Student: The target is a DUF6966 domain-containing protein from Alteromonadales, possibly just one domain of it.

Target sequence: MFDDMLSEMIELLKKSGNEHWTNWFQIAYDFNQSGKASESYRKVLGAYGGMGSFNDVFWNLPETEFARLEYLKGEIWNYAKANV

Starting nanobody: QVQLVESGGGLVQAGGSLRLSCAASGNTSNVFLVGWYRQTPGSQRELVATIRVKGGFGAGNTNYVDSVKGRFTISGDNAKNTVYLQMSSLKPEDTAVYYCNLFNLNPRDETVDSYWGQGTQVTVSS

Co-folded model of the target and the binder:
Amino acid sequence: MFDDMLSEMIELLKKSGNEHWTNWFQIAYDFNQSGKASESYRKVLGAYGGMGSFNDVFWNLPETEFARLEYLKGEIWNYAKANV
Amino acid sequence: QVQLVESGGGLVQAGGSLRLSCAASGNTSNVFLVGWYRQTPGSQRELVATIRVKGGFGAGNTNYVDSVKGRFTISGDNAKNTVYLQMSSLKPEDTAVYYCNLFNLNPRDETVDSYWGQGTQVTVSS
């Protein structure tokens, strides 16, 4: 489920210590939980553009959690893109 | 099971170029992330570059540590199950053993499995 993937990614972002992206995706999650799915998808997609975006960050996480976060980044983008 | 074989290392003068290859064999159907790490004696392995080989390909599906941005390029060839690291403008500080690392999604429980190659030595002389 999209909300499950968001929730898991937010927990990994919290562990990495990245407050900016944690807050960004928390807003997207809150939109989803409020029945504002389109707003949630657009908020998510807004993170994935340009230099210095969410895609350019190296996370301070152990190896397997780093890989898990990278997996969720791809899947969350794919879902939001397909449903926006 | 996945097996990884790195190649392409060697001795090169500062300012030179090398291309590393990482050939994967075995069950690669759920591979989603491949990375290059490097290690000098007495230090922990450091991440150099990653490429997301499944999911959304677009700007930013590759990532690099700051010290190699603009000099190293990671790329993949899905037909050959191979990932490359093109290294240019090499510096003595790039001297290390370079390891290929592959992450696979376990289809049973969706946990991440990690696989490593044997490493290939890169030596950059001043």

Where is the site?

Tutor: On a largely helical surface, where the target's Phe66, Ala67 and Tyr71 offer nonpolar packing among the charged Glu63, Arg68 and Glu70. Numbering is sequential along each chain, with no antibody scheme. All structures and binding effects here are computed, not measured.

Student: Tell me plainly whether V112L in the binder's CDR3 helps or harms binding.

Tutor: Neither, really, by prediction. Val112 packs against the target's Arg68, while the longer leucine reaches Ala67 instead. One contact replaces another, and the starting design remains the running best.

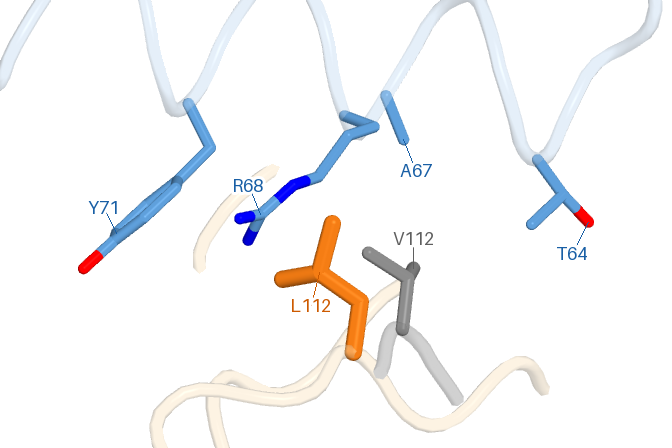
V112L near the target's Ala67 and Arg68, with the old side chain gray, the new one orange and target residues blue. Here and below, any dashes link polar atoms that lie close in one sampled model; a bond that most other predictions lack is treated as absent in the text.

Student: How does G56K in CDR2 compare with the running best?

Tutor: It probably matches it and isn't kept. Gly56 hydrogen-bonds through its backbone to the target's Asn78. Lysine only grazes that residue, and its charge finds no partner.

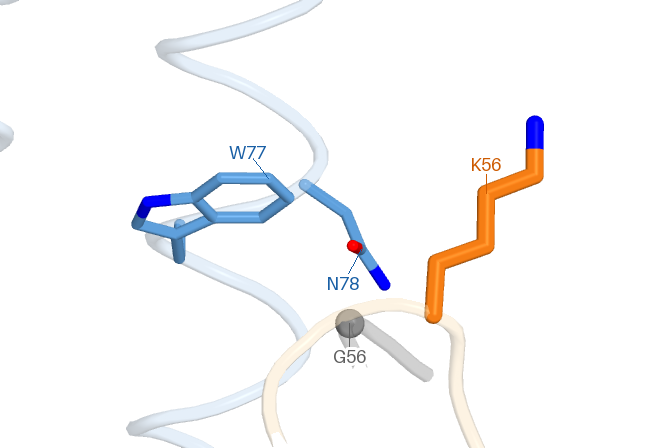
G56K beside the target's Trp77 and Asn78.

Student: What verdict would you give F32V in CDR1?

Tutor: Unfavourable; predicted binding goes down. Phe32 lies against the target's Ala67 and Tyr71, and with valine no reliable complex emerges. The short, branched side chain probably cannot cover the same surface.

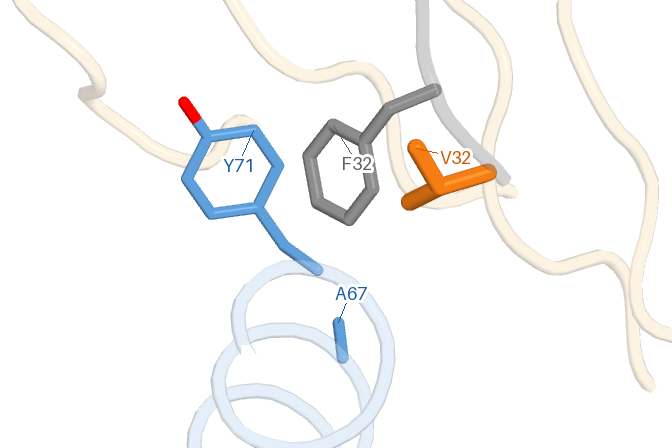
F32V with the target's Ala67 and Tyr71.

Student: Should F103M in CDR3 go into affinity maturation?

Tutor: Optional; predicted binding seems unaffected, and it is left out. Phe103 packs on the target's Glu63 and Ala67. Flexible methionine meets Phe66, Ala67 and Glu70 as the binder shifts position, apparently an equally good nonpolar fit.

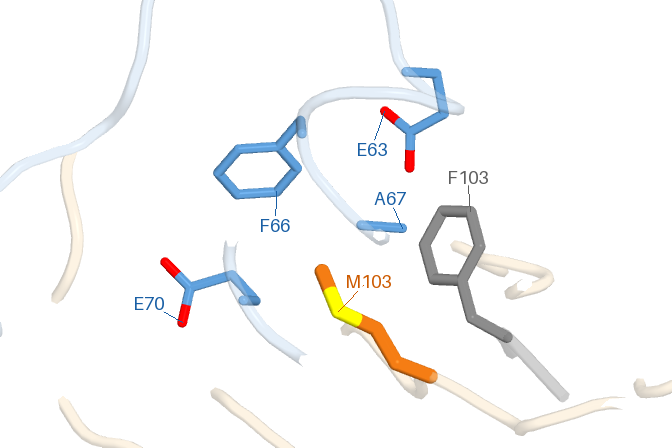
F103M among the target's Glu63, Phe66, Ala67 and Glu70.

Student: Do R52I and G56S in CDR2, with L105I in CDR3, help or harm?

Tutor: Neither is predicted, so none is kept. Arg52 forms a salt bridge with the target's Glu70 and hydrogen bonds to Asn55 and the Glu70 backbone, but sits near the like-charged Lys73. Isoleucine gives up both the bonds and the repulsion. The binder's Ser56 hydrogen-bonds to the target's Asn78, and its Ile105 keeps leucine's contact with Tyr71. Gains and losses may cancel.

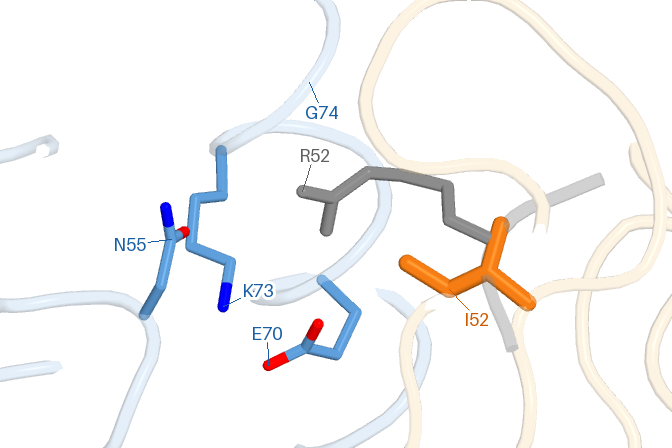
R52I near the target's Asn55, Glu70 and Lys73.

Student: Evaluate F103R against the running best.

Tutor: It probably underperforms. Phenylalanine's packing on the target's Glu63 and Ala67 gives way to an uncertain placement of the binder. Arginine might seem a partner for the glutamate, but this spot appears to prefer nonpolar bulk.

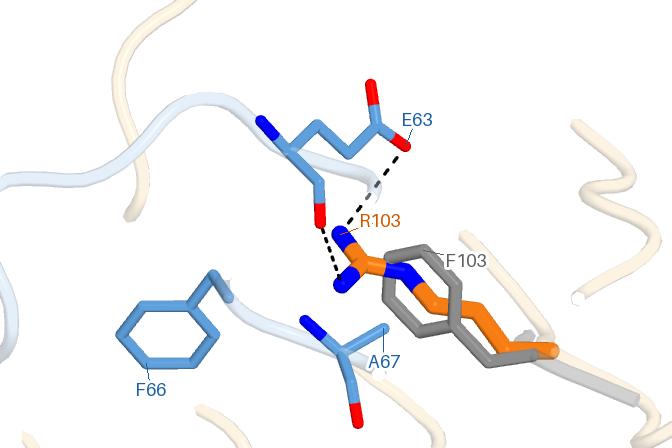
F103R with the target's Glu63, Phe66 and Ala67.

Student: And your verdict on F103W?

Tutor: Favourable; predicted binding goes up, making this the running best. Tryptophan keeps the contacts with the target's Glu63 and Ala67 and adds Thr64, so its broader ring plausibly covers more of the helix. The binder's framework joins in, with Tyr37 packing on Glu63 and Arg45 forming a salt bridge to it, though three hydrogen bonds elsewhere are lost.

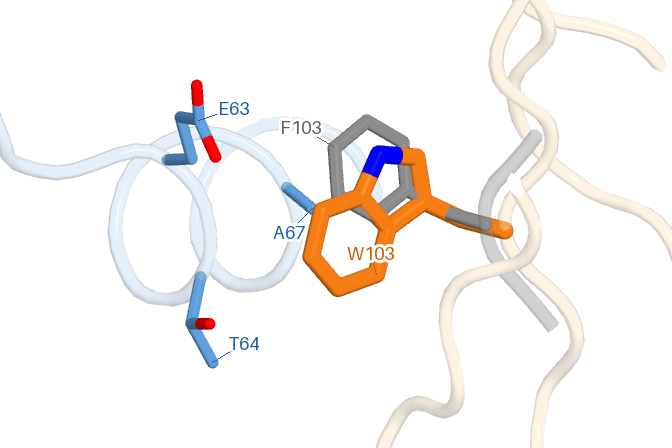
F103W against the target's Glu63, Thr64 and Ala67.

Student: Should F32L go forward together with E110V and V112P in CDR3?

Tutor: No; they are predicted to undermine binding severely. Beforehand, Phe32 packs on the target's Ala67 and Tyr71, the binder's Glu110 backbone bonds to Arg68, and its Val112 brushes Thr64 and Arg68. Afterwards the complex has no dependable arrangement. Losing the ring or kinking the loop with proline could each contribute.

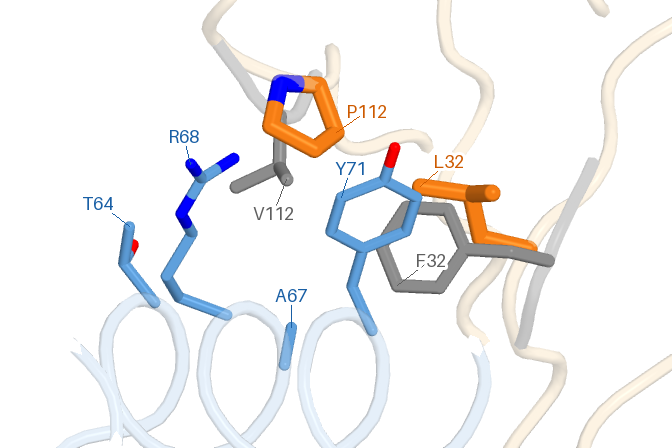
F32L and V112P laid onto the earlier design's pose, near the target's Thr64, Ala67, Arg68 and Tyr71.

Student: Plainly, do L33G in CDR1, R52P and V112H help or harm?

Tutor: They harm predicted binding greatly, leaving no credible docking. Glycine removes the side chain with which Leu33 packs on the target's Ala67 and Glu70, proline removes Arg52's salt bridge to Glu70, and histidine replaces a valine that has little contact. The blame cannot be divided.

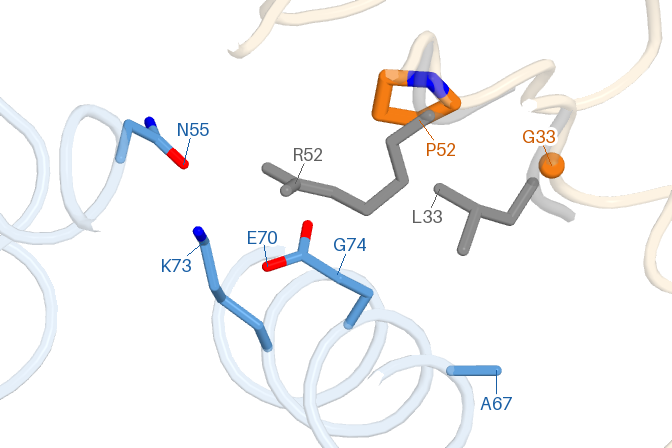
R52P and L33G laid onto the earlier design's pose, near the target's Asn55, Ala67, Glu70 and Lys73.

Student: How do L33R, W103Y and L105W compare with the running best?

Tutor: They probably fall far below it, and the binder's position becomes unresolved. Three packing residues change at once: Leu33 on the target's Ala67 and Glu70, Trp103 on Glu63, Thr64 and Ala67, and Leu105 on Tyr71. Added charge, a smaller ring or crowding could be responsible.

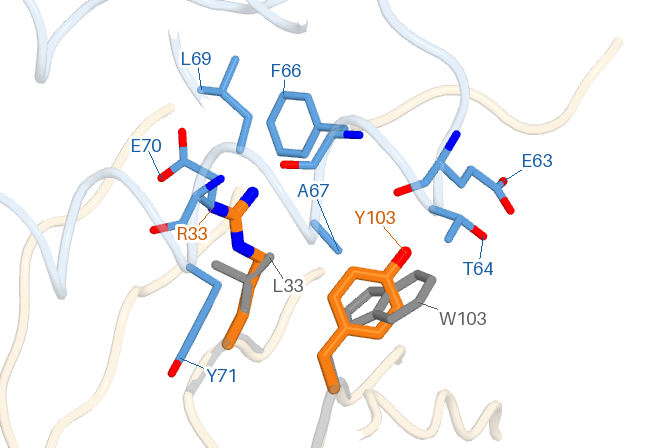
L33R and W103Y laid onto the earlier design's pose, near the target's Glu63, Thr64, Ala67 and Glu70.

Student: What verdict does F32Y get?

Tutor: Unfavourable; expected binding drops. Phenylalanine packs on the target's Ala67 and Tyr71, whereas tyrosine yields no trustworthy complex in this design. Only a hydroxyl is added, and the contacts don't explain the loss.

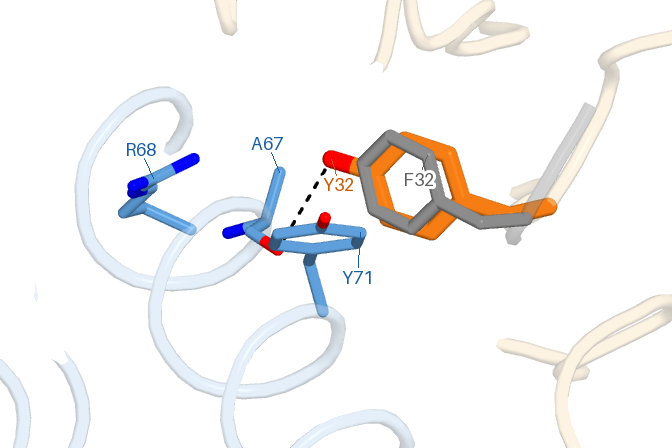
F32Y with the target's Ala67, Arg68 and Tyr71.

Student: Should L105I be taken forward alone?

Tutor: Yes; it seems to boost predicted binding and joins the running best. Both isomers pack on the target's Tyr71, so the local contact doesn't explain the gain. Farther away, the binder's Phe57 picks up the target's Tyr48 and Asn55, while its Arg52 trades a hydrogen bond with Asn55 for one with the Glu70 backbone. Isoleucine's branching may subtly reseat the binder.

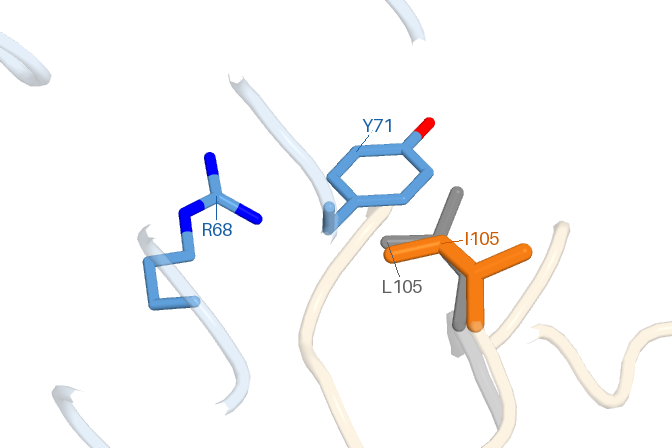
L105I beside the target's Arg68 and Tyr71.

Student: Does combining F32Y, G58P in CDR2 and V112I help or harm?

Tutor: It helps, by prediction, and all three enter the running best. Tyr32 retains phenylalanine's packing on the target's Tyr71 and hydrogen-bonds to the Ala67 backbone. Ile112 extends valine's contact with Arg68 to Thr64 and Ala67. The binder's Pro58 just skims the target's Asn55, where glycine had no lasting contact, and may stiffen the loop. No single mutation earns the credit, and tyrosine's earlier setback suggests its value depends on the rest of the binder.

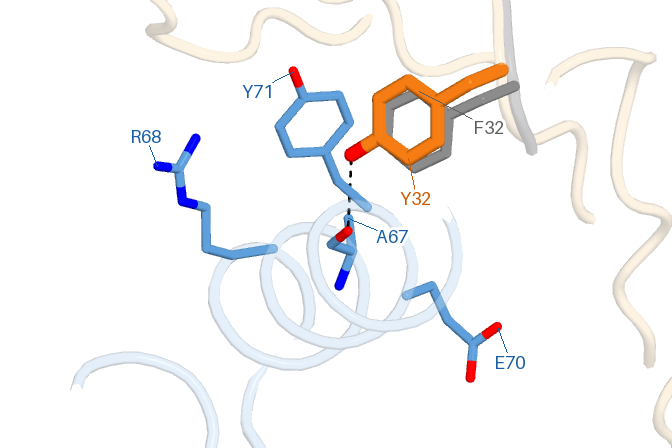
F32Y among the target's Ala67, Arg68, Glu70 and Tyr71.

Student: Evaluate F57M in CDR2 against that design.

Tutor: It probably matches it and isn't adopted. Phe57 packs on the target's Tyr48, Asn55 and Trp77, and methionine keeps only Trp77. A ring seems dispensable here.

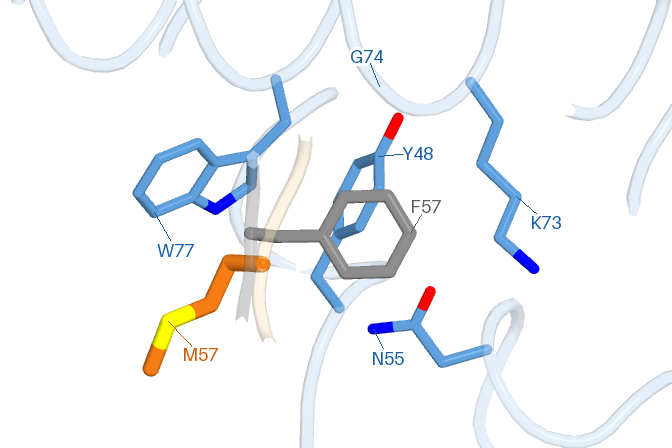
F57M near the target's Tyr48, Asn55 and Trp77.

Student: What is the verdict on G56Q, F57M and A59Q together, all in CDR2?

Tutor: Favourable; predicted binding rises, and this becomes the running best. Met57 now packs on the target's Tyr48, Lys73 and Trp77, and the binder's Pro58 also reaches Trp77. Gln56, like the glycine before it, only grazes Asn78. Gln59 lightly touches the target's Tyr48, Gly49, Gly50 and Asn55, where alanine had no stable contact. Since methionine alone makes no difference, the glutamines may help by reshaping the loop.

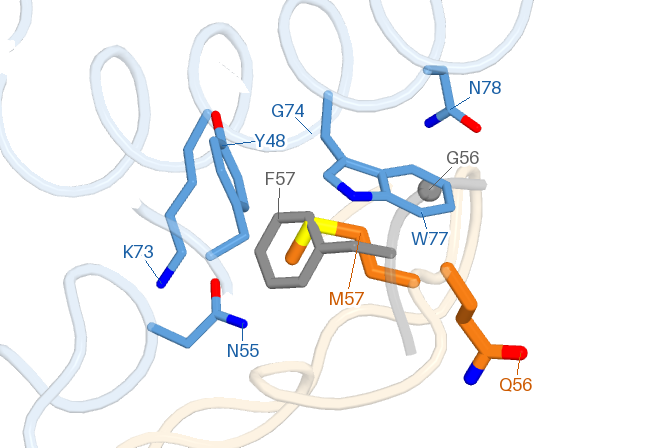
F57M and G56Q near the target's Tyr48, Lys73, Trp77 and Asn78.

Student: Should L33Q go into affinity maturation?

Tutor: No; it seems to undermine predicted binding badly. Leu33 packs on the target's Ala67 and Glu70, and with glutamine no convincing complex forms. The two are similar in size, so the likely trouble is a polar amide in a spot suited to hydrocarbon.

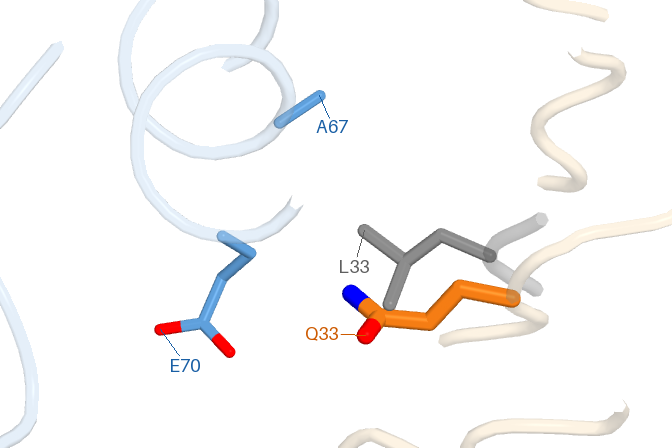
L33Q with the target's Ala67 and Glu70.

Student: Do Y32L plus T50V and G55T in CDR2 help or harm?

Tutor: They harm predicted binding. Leu32 still packs on the target's Tyr71 but cannot make tyrosine's hydrogen bond to Ala67. Val50 firms up threonine's faint contact with the target's Phe66, while Thr55 loses glycine's light touch on Asn78. The binder's Glu110 also loses its backbone bond to Arg68. The lost bonds may outweigh the new packing, though no mutation is isolated.

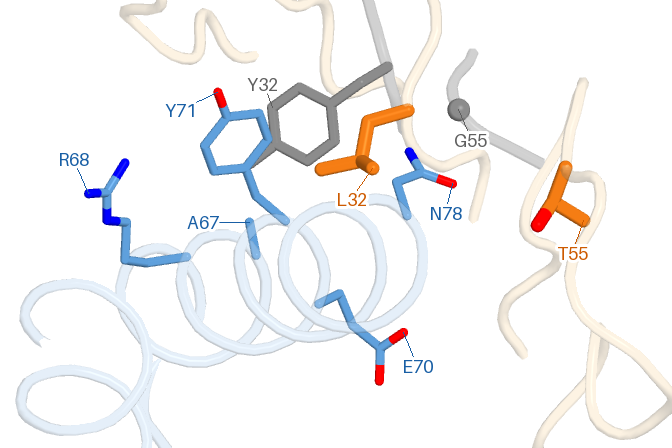
Y32L and G55T with the target's Ala67, Tyr71 and Asn78.

Student: How do L33Y, Q56A and E110Y measure up to the running best?

Tutor: They probably underperform it by a wide margin, with no reliable binding geometry. Leu33's packing on the target's Ala67 and Glu70, Gln56's slight contact with Asn78 and Glu110's backbone bond to Arg68 are all in question. Tyrosine may be too bulky at position 33, but the other mutations could contribute.

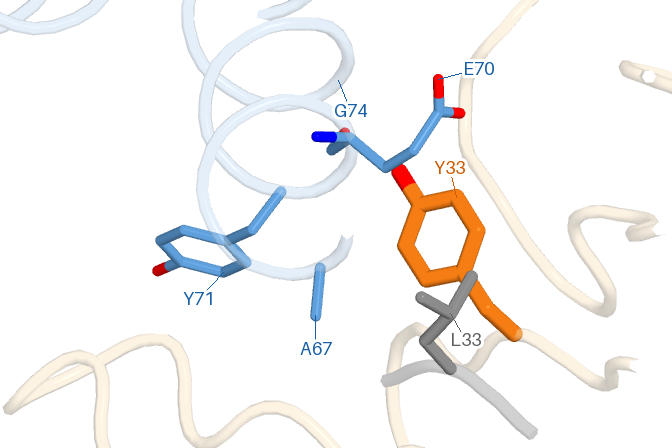
L33Y near the target's Ala67, Glu70 and Tyr71.

Student: What verdict would you give Y32E?

Tutor: Strongly unfavourable; predicted binding falls sharply and the docking becomes uncertain. Tyr32 bonds to the target's Ala67 backbone and packs on Tyr71. Glutamate offers neither a ring nor a hydroxyl, and it may be repelled by the target's nearby Glu70.

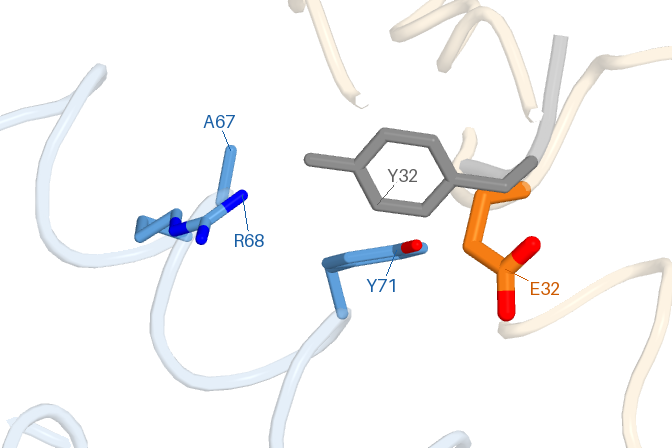
Y32E with the target's Ala67, Arg68 and Tyr71.

Student: Which design is best overall?

Tutor: The one carrying F32Y, G56Q, F57M, G58P, A59Q, F103W, L105I and V112I. It is predicted to bind far better than the start, with a confidently modelled interface.

Final sequence: QVQLVESGGGLVQAGGSLRLSCAASGNTSNVYLVGWYRQTPGSQRELVATIRVKGQMPQGNTNYVDSVKGRFTISGDNAKNTVYLQMSSLKPEDTAVYYCNLWNINPRDETIDSYWGQGTQVTVSS

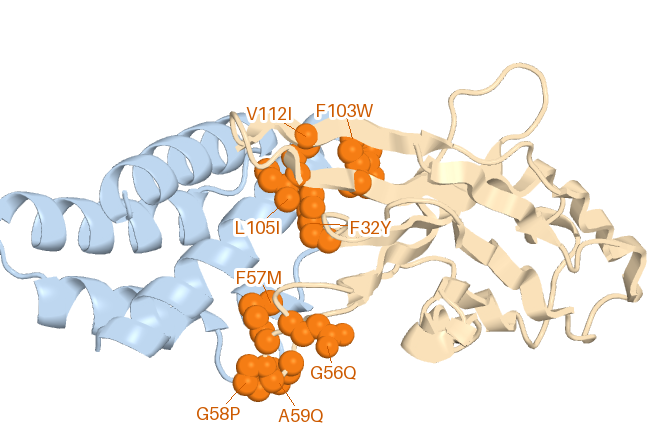
The whole final complex, with the target pale blue, the binder pale orange and side chains that differ from the start as orange spheres.

Student: So what does this target want from a binder?

Tutor: The predictions favour nonpolar coverage of its helix from Glu63 to Tyr71, centred on Ala67. On the binder, that means leucine at 33, tryptophan at 103, isoleucine at 105 and an aromatic ring at 32. Tyrosine there adds a hydrogen bond, but is favoured only in combination, in a design that also has Pro58 and Ile112.

Around that core, the binder's Arg45 and Arg52 pair with the target's Glu63 and Glu70, although Arg52 can be replaced in one combination without predicted loss. The binder's Leu47 and Val65 cover the target's Phe58, and its Met57 and Pro58 pack on Trp77. Binder positions 56, 57 and 112 tolerate some variety.

The predictions argue against a small or acidic side chain at binder position 32, a polar one at 33 and arginine at 103. Even beside the target's glutamates, these positions seem to need close packing more than charge.